Student: The target is a two-component transcriptional regulatory protein from Bacteroidota, possibly a single domain of it: MQRKATDTVADSKQFEFKIGRFDLNSKLRFLKLDGGEPSKLSPKENELLRLLALHENDLMPRELALTKIWRDDNYFTSRSMDVYIAKLRKYLKPDPNVEILNIHGEGFRLVINNK

The starting binder is a nanobody: DVQLVESGGGSVQAGGSLRLSCAASGRTLSRLMIAWFRQAPGKEREFVVAIDASDGIASYADSVKGRFTISVDNAKDTVYLQMNSLKPEDTAVYYCAAGLPDDDDHPTERYWGLGTQVTVSS

This is the structural model for those sequences.
Amino acid sequence: MQRKATDTVADSKQFEFKIGRFDLNSKLRFLKLDGGEPSKLSPKENELLRLLALHENDLMPRELALTKIWRDDNYFTSRSMDVYIAKLRKYLKPDPNVEILNIHGEGFRLVINNK
Amino acid sequence: DVQLVESGGGSVQAGGSLRLSCAASGRTLSRLMIAWFRQAPGKEREFVVAIDASDGIASYADSVKGRFTISVDNAKDTVYLQMNSLKPEDTAVYYCAAGLPDDDDHPTERYWGLGTQVTVSS
């Protein structure tokens, strides 16, 4: 009987996230600040933020997002993601500890500076 | 079922300005993501800027940030690209393109205009 002693199973079915002062419910597409009134995210905004949150503090590759969310990698869809990143930055701006960093040529990283 | 017509191209000396227009028909502009691309002879097509016409949020290529400004007139179903501080490197055919922001029913379908020539002489 052979089995590795440890196998950390990532929660690939996670749909609720704490992002600094925000709570994301990605099944309902609700984003709440400080437990307040939810804002409704569009489908691609929601999926992109969820994917960033799943990779919190790690690289979310551009190709991964295009494949999973846009399902089509062409001139237009490749650049549409940049507009959605700009939208998410605007929505998250109220919490300065939350940032979406551009990892040049590779993708994006959601950083949550908990203090 | 979306038609795009570019206009406003022409010749200008370096440092000059031009304003390009992209008139959309077939669907209300506010339901579209609009982008500008450009292509110089012998070069690959280059991204310039994209904007979601519903909320006016845009993303620019680094090469044009601070010089180009995109704007939307939903009453006229027209997107404008104000190009300032033009350089010879900006010489290209400029294409307007449109797609639906949250619709992937036809992921290979995108709507393109025929392009408008911009020539910047030194």
């Amino acid at each position: 009987m052979q089995r590795k002693a440890t196998d950390t199973v990532a929660d690939s079915k996670q749909f609720e996230f704490k992002i600094g002062r925000f709570d994301l419910n990605s099944k309902l597409r609700f984003l709440k600040l400080d437990g307040g009134e939810p804002s409704k995210l569009s489908p691609k905004e929601n999926e992109l933020l969820r994917l960033l949150a799943l990779h919190e503090n790690d690289l979310m590759p551009r190709e991964l997002a295009l494949t999973k969310i846009w399902r089509d990698d062409n001139y237009f869809t490749s650049r549409s993601m940049d507009v959605y990143i700009a939208k998410l930055r605007k929505y998250l701006k109220p919490d300065p500890n939350v940032e979406i960093l551009n990892i040049h040529g590779e993708g994006f990283r959601l950083v949550i500076n908990n203090k | 079922d979306v038609q795009l017509v570019e206009s406003g191209g022409g010749s200008v000396q370096a440092g000059g300005s031009l304003r390009l227009s992209c008139a959309a028909s077939g669907r209300t502009l506010s339901r579209l993501m609009i982008a500008w691309f450009r292509q110089a002879p012998g070069k690959e097509r280059e991204f310039v800027v994209a904007i979601d016409a519903s909320d006016g949020i845009a993303s620019y290529a680094d090469s044009v940030k601070g010089r180009f400004t995109i704007s939307v007139d939903n009453a006229k179903d027209t997107v404008y690209l104000q190009m300032n501080s033009l350089k010879p490197e900006d010489t290209a055919v400029y294409y307007c393109a449109a797609g639906l922001p949250d619709d992937d029913d036809h992921p290979t379908e995108r709507y393109w205009g025929l392009g408008t020539q911009v020539t910047v002489s030194s």

With each chain numbered sequentially, where do they meet?

Tutor: Mainly along the target's helical stretch from Tyr75 to Lys90, with helical Pro43 to Glu45 and loop residues Arg71 and Asn74 alongside. None of these binders has been made or assayed; all structures and outcomes are computed.

Student: The binder's Ser59, in CDR2, rests against the target's Asp82 and Val83. What does Ser59→Tyr do?

Tutor: The mutant comes out far behind the start in the prediction, with no reliable binding arrangement. There is probably too little room against the helix for a ring.

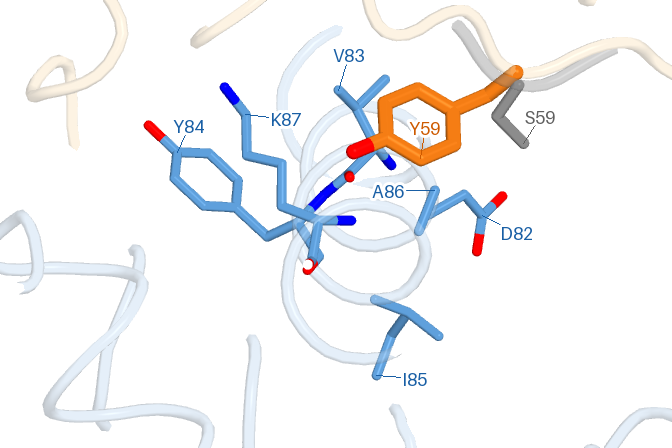
Ser59→Tyr overlaid on the earlier pose near Asp82 and Val83, with the old side chain gray, the new one orange and target residues blue. Dashes in these pictures mark polar contacts in a single prediction; the text counts only contacts that most of the models share.

Student: In CDR3, Asp102 hydrogen-bonds to the target's Ser42, Tyr84 and Lys44 backbone, and lies against Lys44. What about Asp102→Asn?

Tutor: It finishes about level, so Asp stays. Asn only grazes Lys44 and Tyr84, which suggests that neither the charge nor those hydrogen bonds matter much.

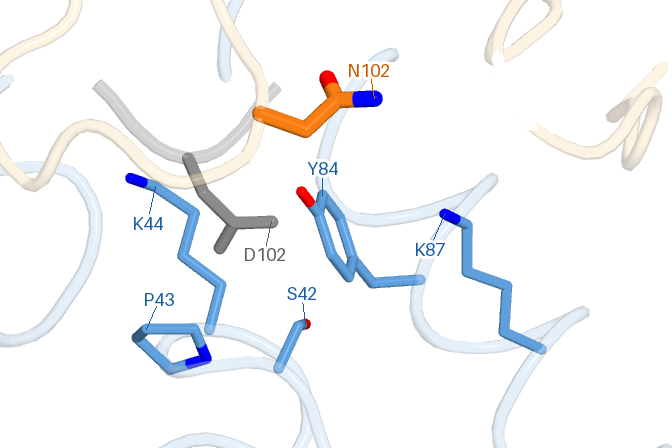
Asp102→Asn beside the target's Ser42, Lys44 and Tyr84.

Student: Ile51 in CDR2 just brushes the target's Val83. And Ile51→Tyr?

Tutor: The prediction puts it far behind, without a dependable pose. So faint a contact doesn't explain that. This position usually faces a nanobody's core, so Tyr may distort CDR2.

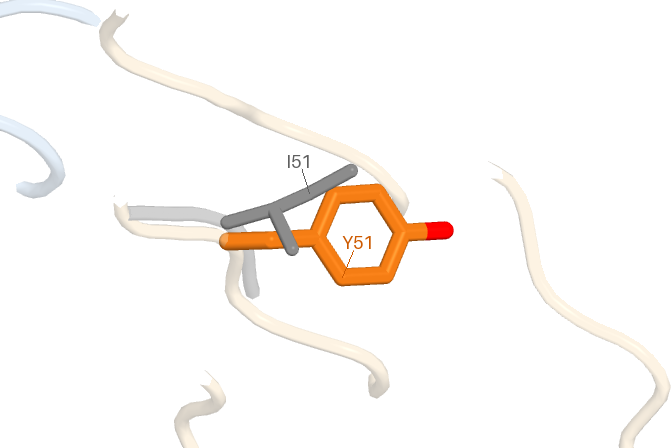
Ile51→Tyr, with no target residue near enough to show.

Student: Back at Ser59, against the target's Asp82 and Val83, how does Ser59→Lys fare?

Tutor: Far behind, and the modelled binder finds no convincing placement. Lys could in principle pair with Asp82, but like Tyr it is much bigger than Ser, so space seems to be the constraint.

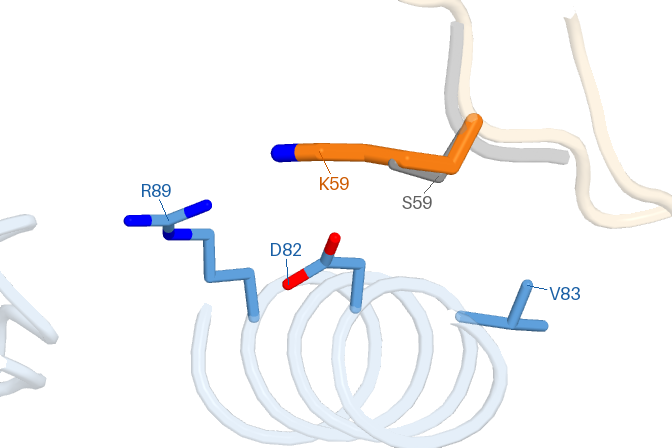
Ser59→Lys overlaid on the earlier pose near the target's Asp82, Val83 and Arg89.

Student: Ala50 in CDR2 lightly touches the target's Val83. What happens with Ala50→Ser?

Tutor: That mutant trails by a wide margin, and its predicted pose is uncertain. Even an added hydroxyl may be unwelcome in a snug, nonpolar spot, though the light contact hardly accounts for the loss.

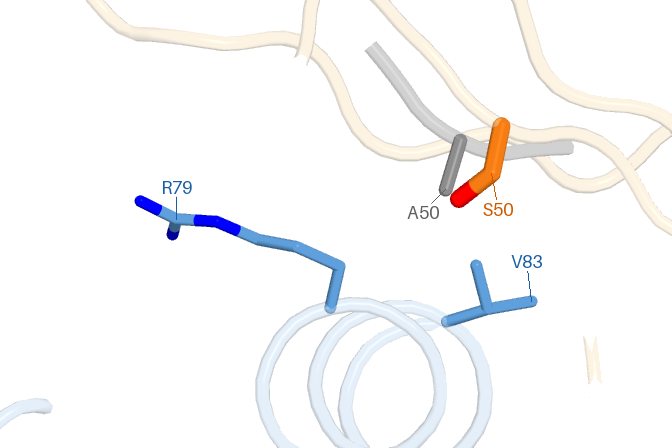
Ala50→Ser near the target's Arg79 and Val83.

Student: Asp104 in CDR3 skims the target's Lys44. What of Asp104→Phe?

Tutor: It falls far behind in the prediction, with no trustworthy complex. The ring might crowd the target or reshape the loop; the old contact leaves the cause open.

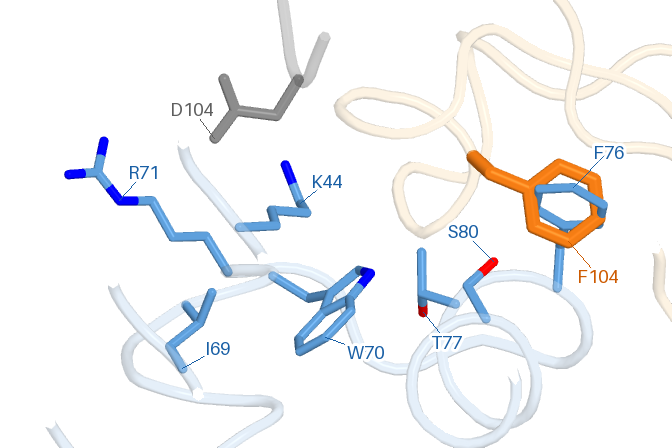
Asp104→Phe overlaid on the earlier pose near the target's Lys44, Trp70, Arg71 and Phe76.

Student: Met33 in CDR1 nestles among the target's Phe76, Ser80, Val83 and Tyr84. How about Met33→Trp?

Tutor: It comes out far behind, and the predicted fit is no longer credible. Flexible Met can follow this largely hydrophobic surface, whereas a broad, rigid indole probably cannot.

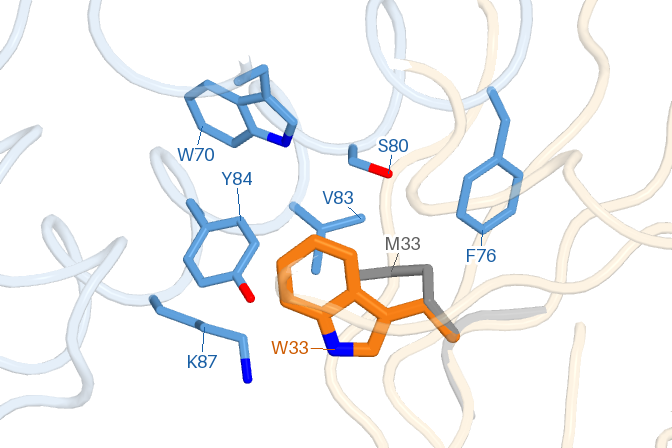
Met33→Trp overlaid on the earlier pose among the target's Phe76, Ser80, Val83 and Tyr84.

Student: Arg110 in CDR3 leans on the target's Phe76. What does Arg110→Ile give?

Tutor: This one comes out ahead in the prediction and becomes the best design so far. Ile keeps the Phe76 contact, and the binder's Ala97 now meets that ring too. A compact, uncharged side chain probably lets the ring settle in more closely.

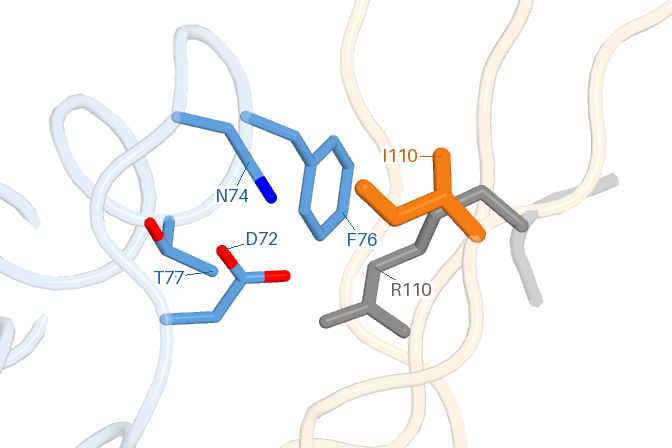
Arg110→Ile beside the target's Asn74, Phe76 and Thr77.

Student: With Ile110 in place, Ala50 grazes the target's Arg79 and Val83. And Ala50→Trp?

Tutor: It lands far behind the best design so far, with no well-defined predicted pose. Taken with Ser, that suggests a tight spot suited to something both small and nonpolar.

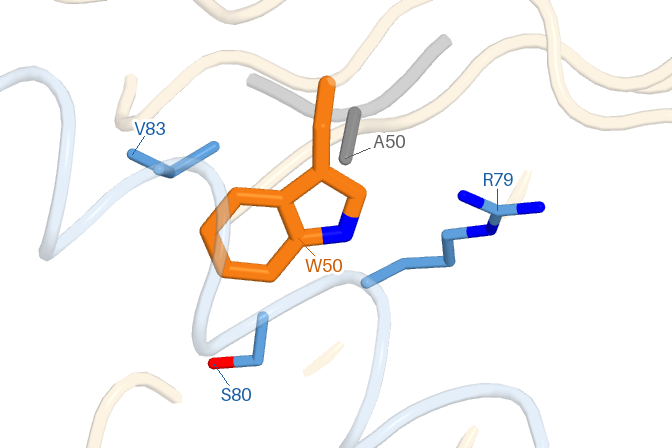
Ala50→Trp near the target's Arg79, Ser80 and Val83.

Student: Met33 still lies against the target's Phe76, Ser80, Val83 and Tyr84. What about Met33→Ser?

Tutor: The prediction leaves it far behind and cannot place it reliably. Ser likely leaves a gap where Trp would overfill the space, so both size and hydrophobic character seem to count.

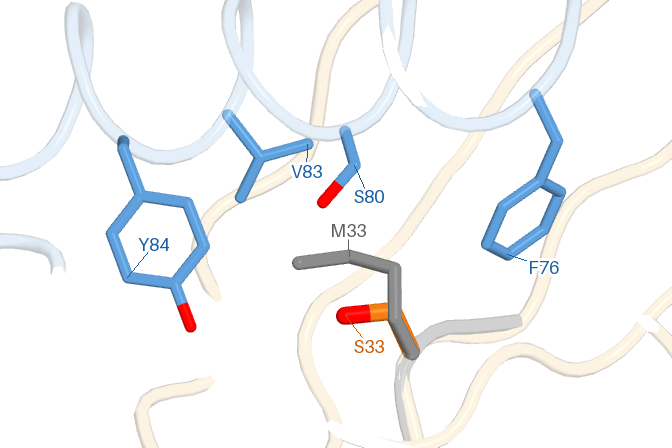
Met33→Ser overlaid on the earlier pose among the target's Phe76, Ser80, Val83 and Tyr84.

Student: Pro101 in CDR3 sits against the target's Tyr84 and hydrogen-bonds to it through the backbone. How does Pro101→Asn do?

Tutor: It moves ahead in the prediction, so Asn101 joins Ile110 in the best design so far. Asn hydrogen-bonds to Tyr84 without Pro's close packing. Its amide may suit the tyrosine hydroxyl, and removing Pro may also let the loop adjust.

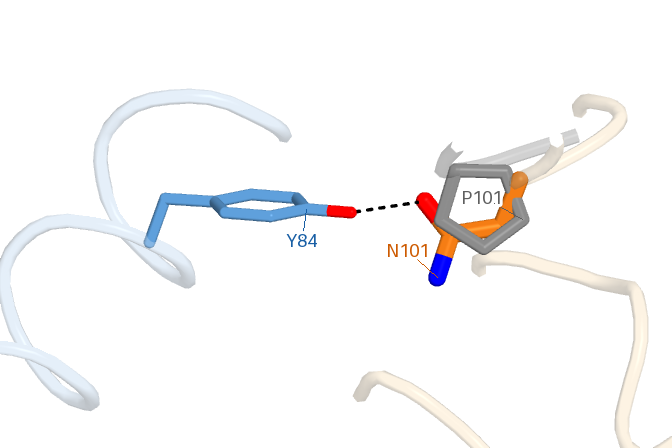
Pro101→Asn next to the target's Tyr84.

Student: Asp52 in CDR2 lies against the target's Lys87 and forms a salt bridge with it. What follows from Asp52→Pro?

Tutor: The mutant drops far behind, lacking any secure predicted pose. Pro has no charge to offer Lys87, and it may also strain the CDR2 backbone.

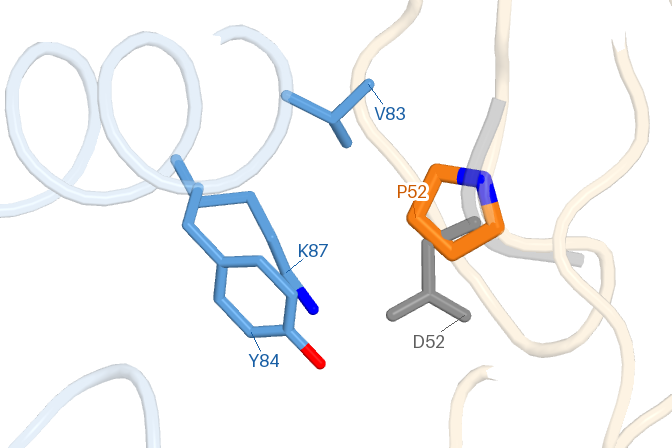
Asp52→Pro near the target's Val83, Tyr84 and Lys87.

Student: Asp105 in CDR3 makes only glancing contact with the target's Arg71. What about Asp105→Asn?

Tutor: The prediction is essentially unchanged, and the swap isn't kept. Asn rests against Arg71, with a backbone hydrogen bond as well, but these additions apparently bring little net benefit.

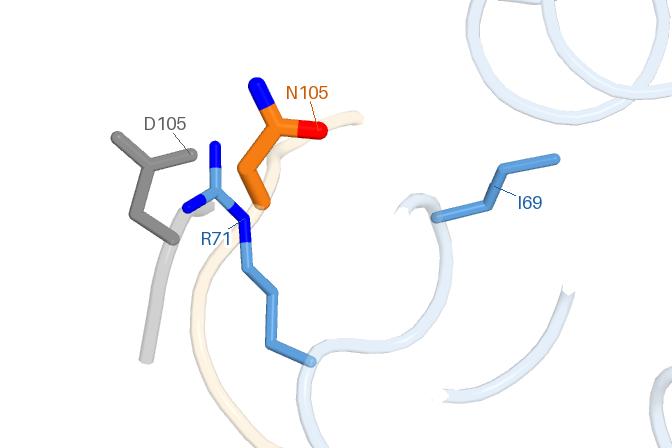
Asp105→Asn near the target's Ile69 and Arg71.

Student: From that same light contact with Arg71, what does Asp105→Gly do?

Tutor: It too ends up roughly even, and Asp remains. Gly still brushes Arg71. Since Asp, Asn and Gly fare alike, this side chain probably contributes little.

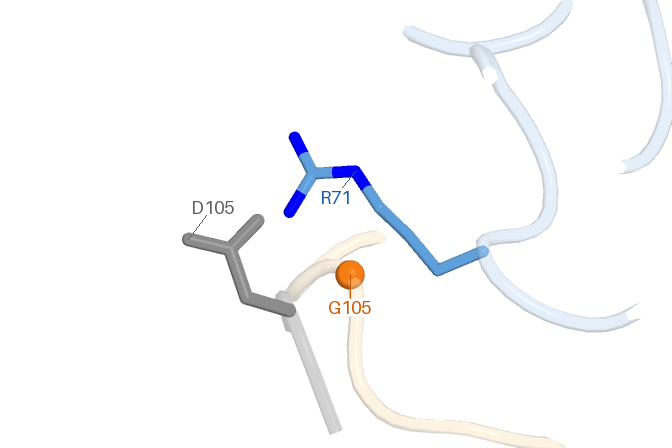
Asp105→Gly beside the target's Arg71.

Student: Gly99 in CDR3 only just reaches the target's Phe76. And Gly99→Gln?

Tutor: The prediction puts it ahead, and Gln99 is carried forward with Asn101 and Ile110. Gln lies against Phe76, while the binder's Ile110 gains contact with the target's Tyr75. The new side chain plausibly fills space that Gly left open beside the ring.

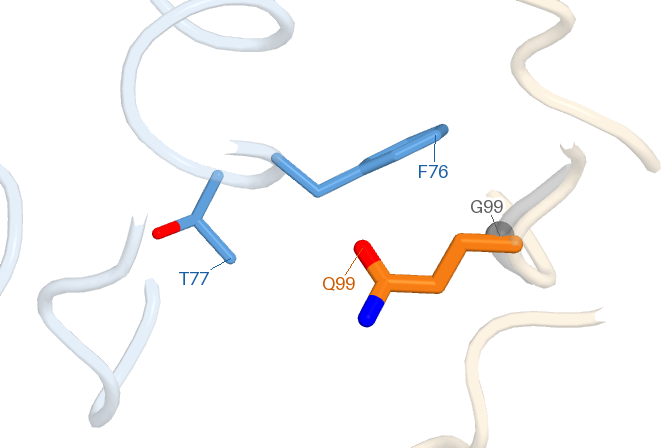
Gly99→Gln beside the target's Phe76 and Thr77.

Student: Ile110 now contacts both Tyr75 and Phe76 on the target. How does Ile110→Ala compare?

Tutor: It comes out behind, so Ile stays. Ala keeps Phe76, but both it and the binder's Trp112 lose Tyr75. The binder's Ile57 and Thr108 pick up the target's Lys90 and Asp72, respectively, which evidently doesn't compensate. Alongside the result for Arg, this points to a need for moderate hydrophobic bulk.

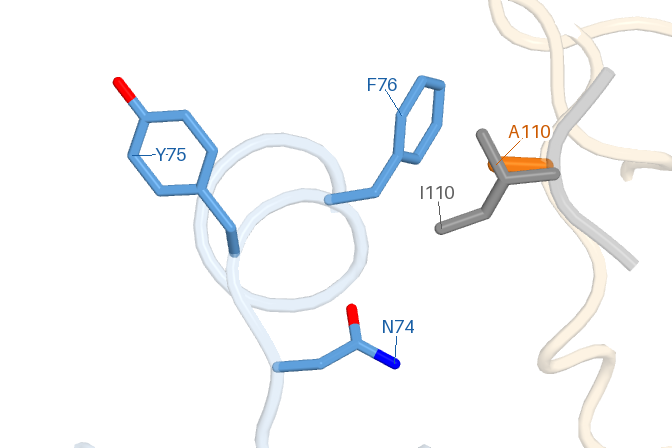
Ile110→Ala near the target's Asn74, Tyr75 and Phe76.

Student: Asp52 still has its contact and salt bridge with the target's Lys87. What about Asp52→Gln?

Tutor: That mutant is far behind in the prediction. Gln touches Lys87, but the salt bridge is gone. The binder's Asp103 also loses the target's Pro43, and Ile110 and Trp112 lose Tyr75. Both Gln and Pro remove the charge, so the ion pair probably helps position the whole binder.

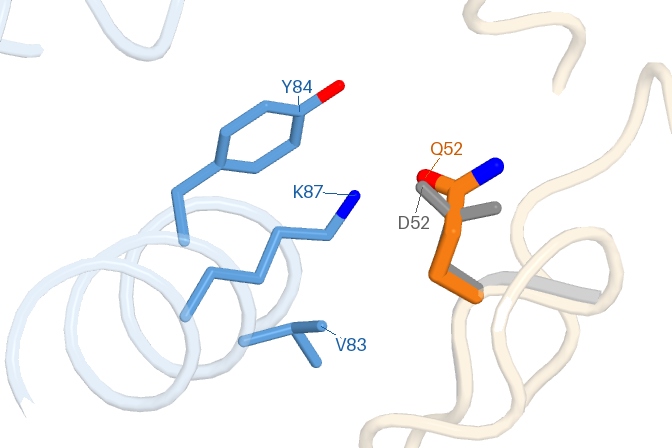
Asp52→Gln near the target's Val83, Tyr84 and Lys87.

Student: Which design is best overall?

Tutor: Gly99→Gln + Pro101→Asn + Arg110→Ile, all in CDR3. It comes out far ahead of the start, and its interface is predicted with confidence: DVQLVESGGGSVQAGGSLRLSCAASGRTLSRLMIAWFRQAPGKEREFVVAIDASDGIASYADSVKGRFTISVDNAKDTVYLQMNSLKPEDTAVYYCAAQLNDDDDHPTEIYWGLGTQVTVSS

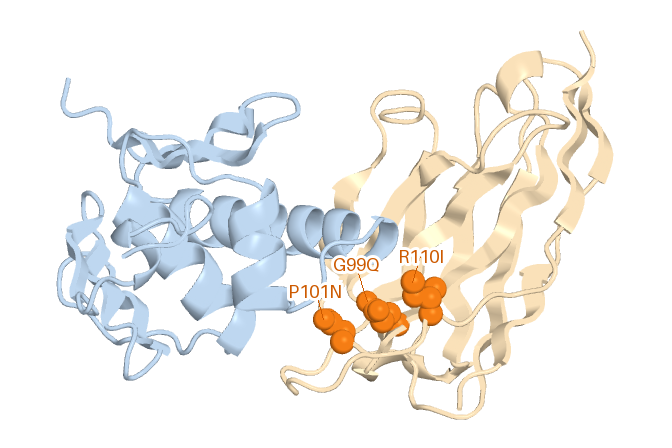
The final complex, with the target pale blue, the binder pale orange and the side chains that differ from the start as orange spheres.

Student: So what does this target want from a binder?

Tutor: The predictions favor close cover for its exposed aromatic rings. Its Phe76 is surrounded by the binder's Met33, Ala35, Phe37, Ala97, Gln99 and Ile110, and its Tyr75 by Phe37, Ile110 and Trp112. That calls for a flexible hydrophobic side chain at binder position 33, a branched one at 110, and one at 99 long enough to reach Phe76. An amide at 101 suits the target's Tyr84.

They also favor an acid at binder position 52 for the target's Lys87, which pairs with the binder's Asp55 too, although Asp55 sits near the like-charged target Glu45. The binder's Asp103 and Asp105 form salt bridges with the target's Lys44 and Arg71 in the final model, yet the charge at 105, like that at 102, seems dispensable in the mutants examined.

Near the target's Val83, the predictions favor staying small, with Ala at binder position 50 and Ser at 59. They argue against aromatic bulk at 33, 50, 51, 59 or 104, Lys at 59, Ser at 33 or 50, shrinking Ile110, and giving up the charge of Asp52.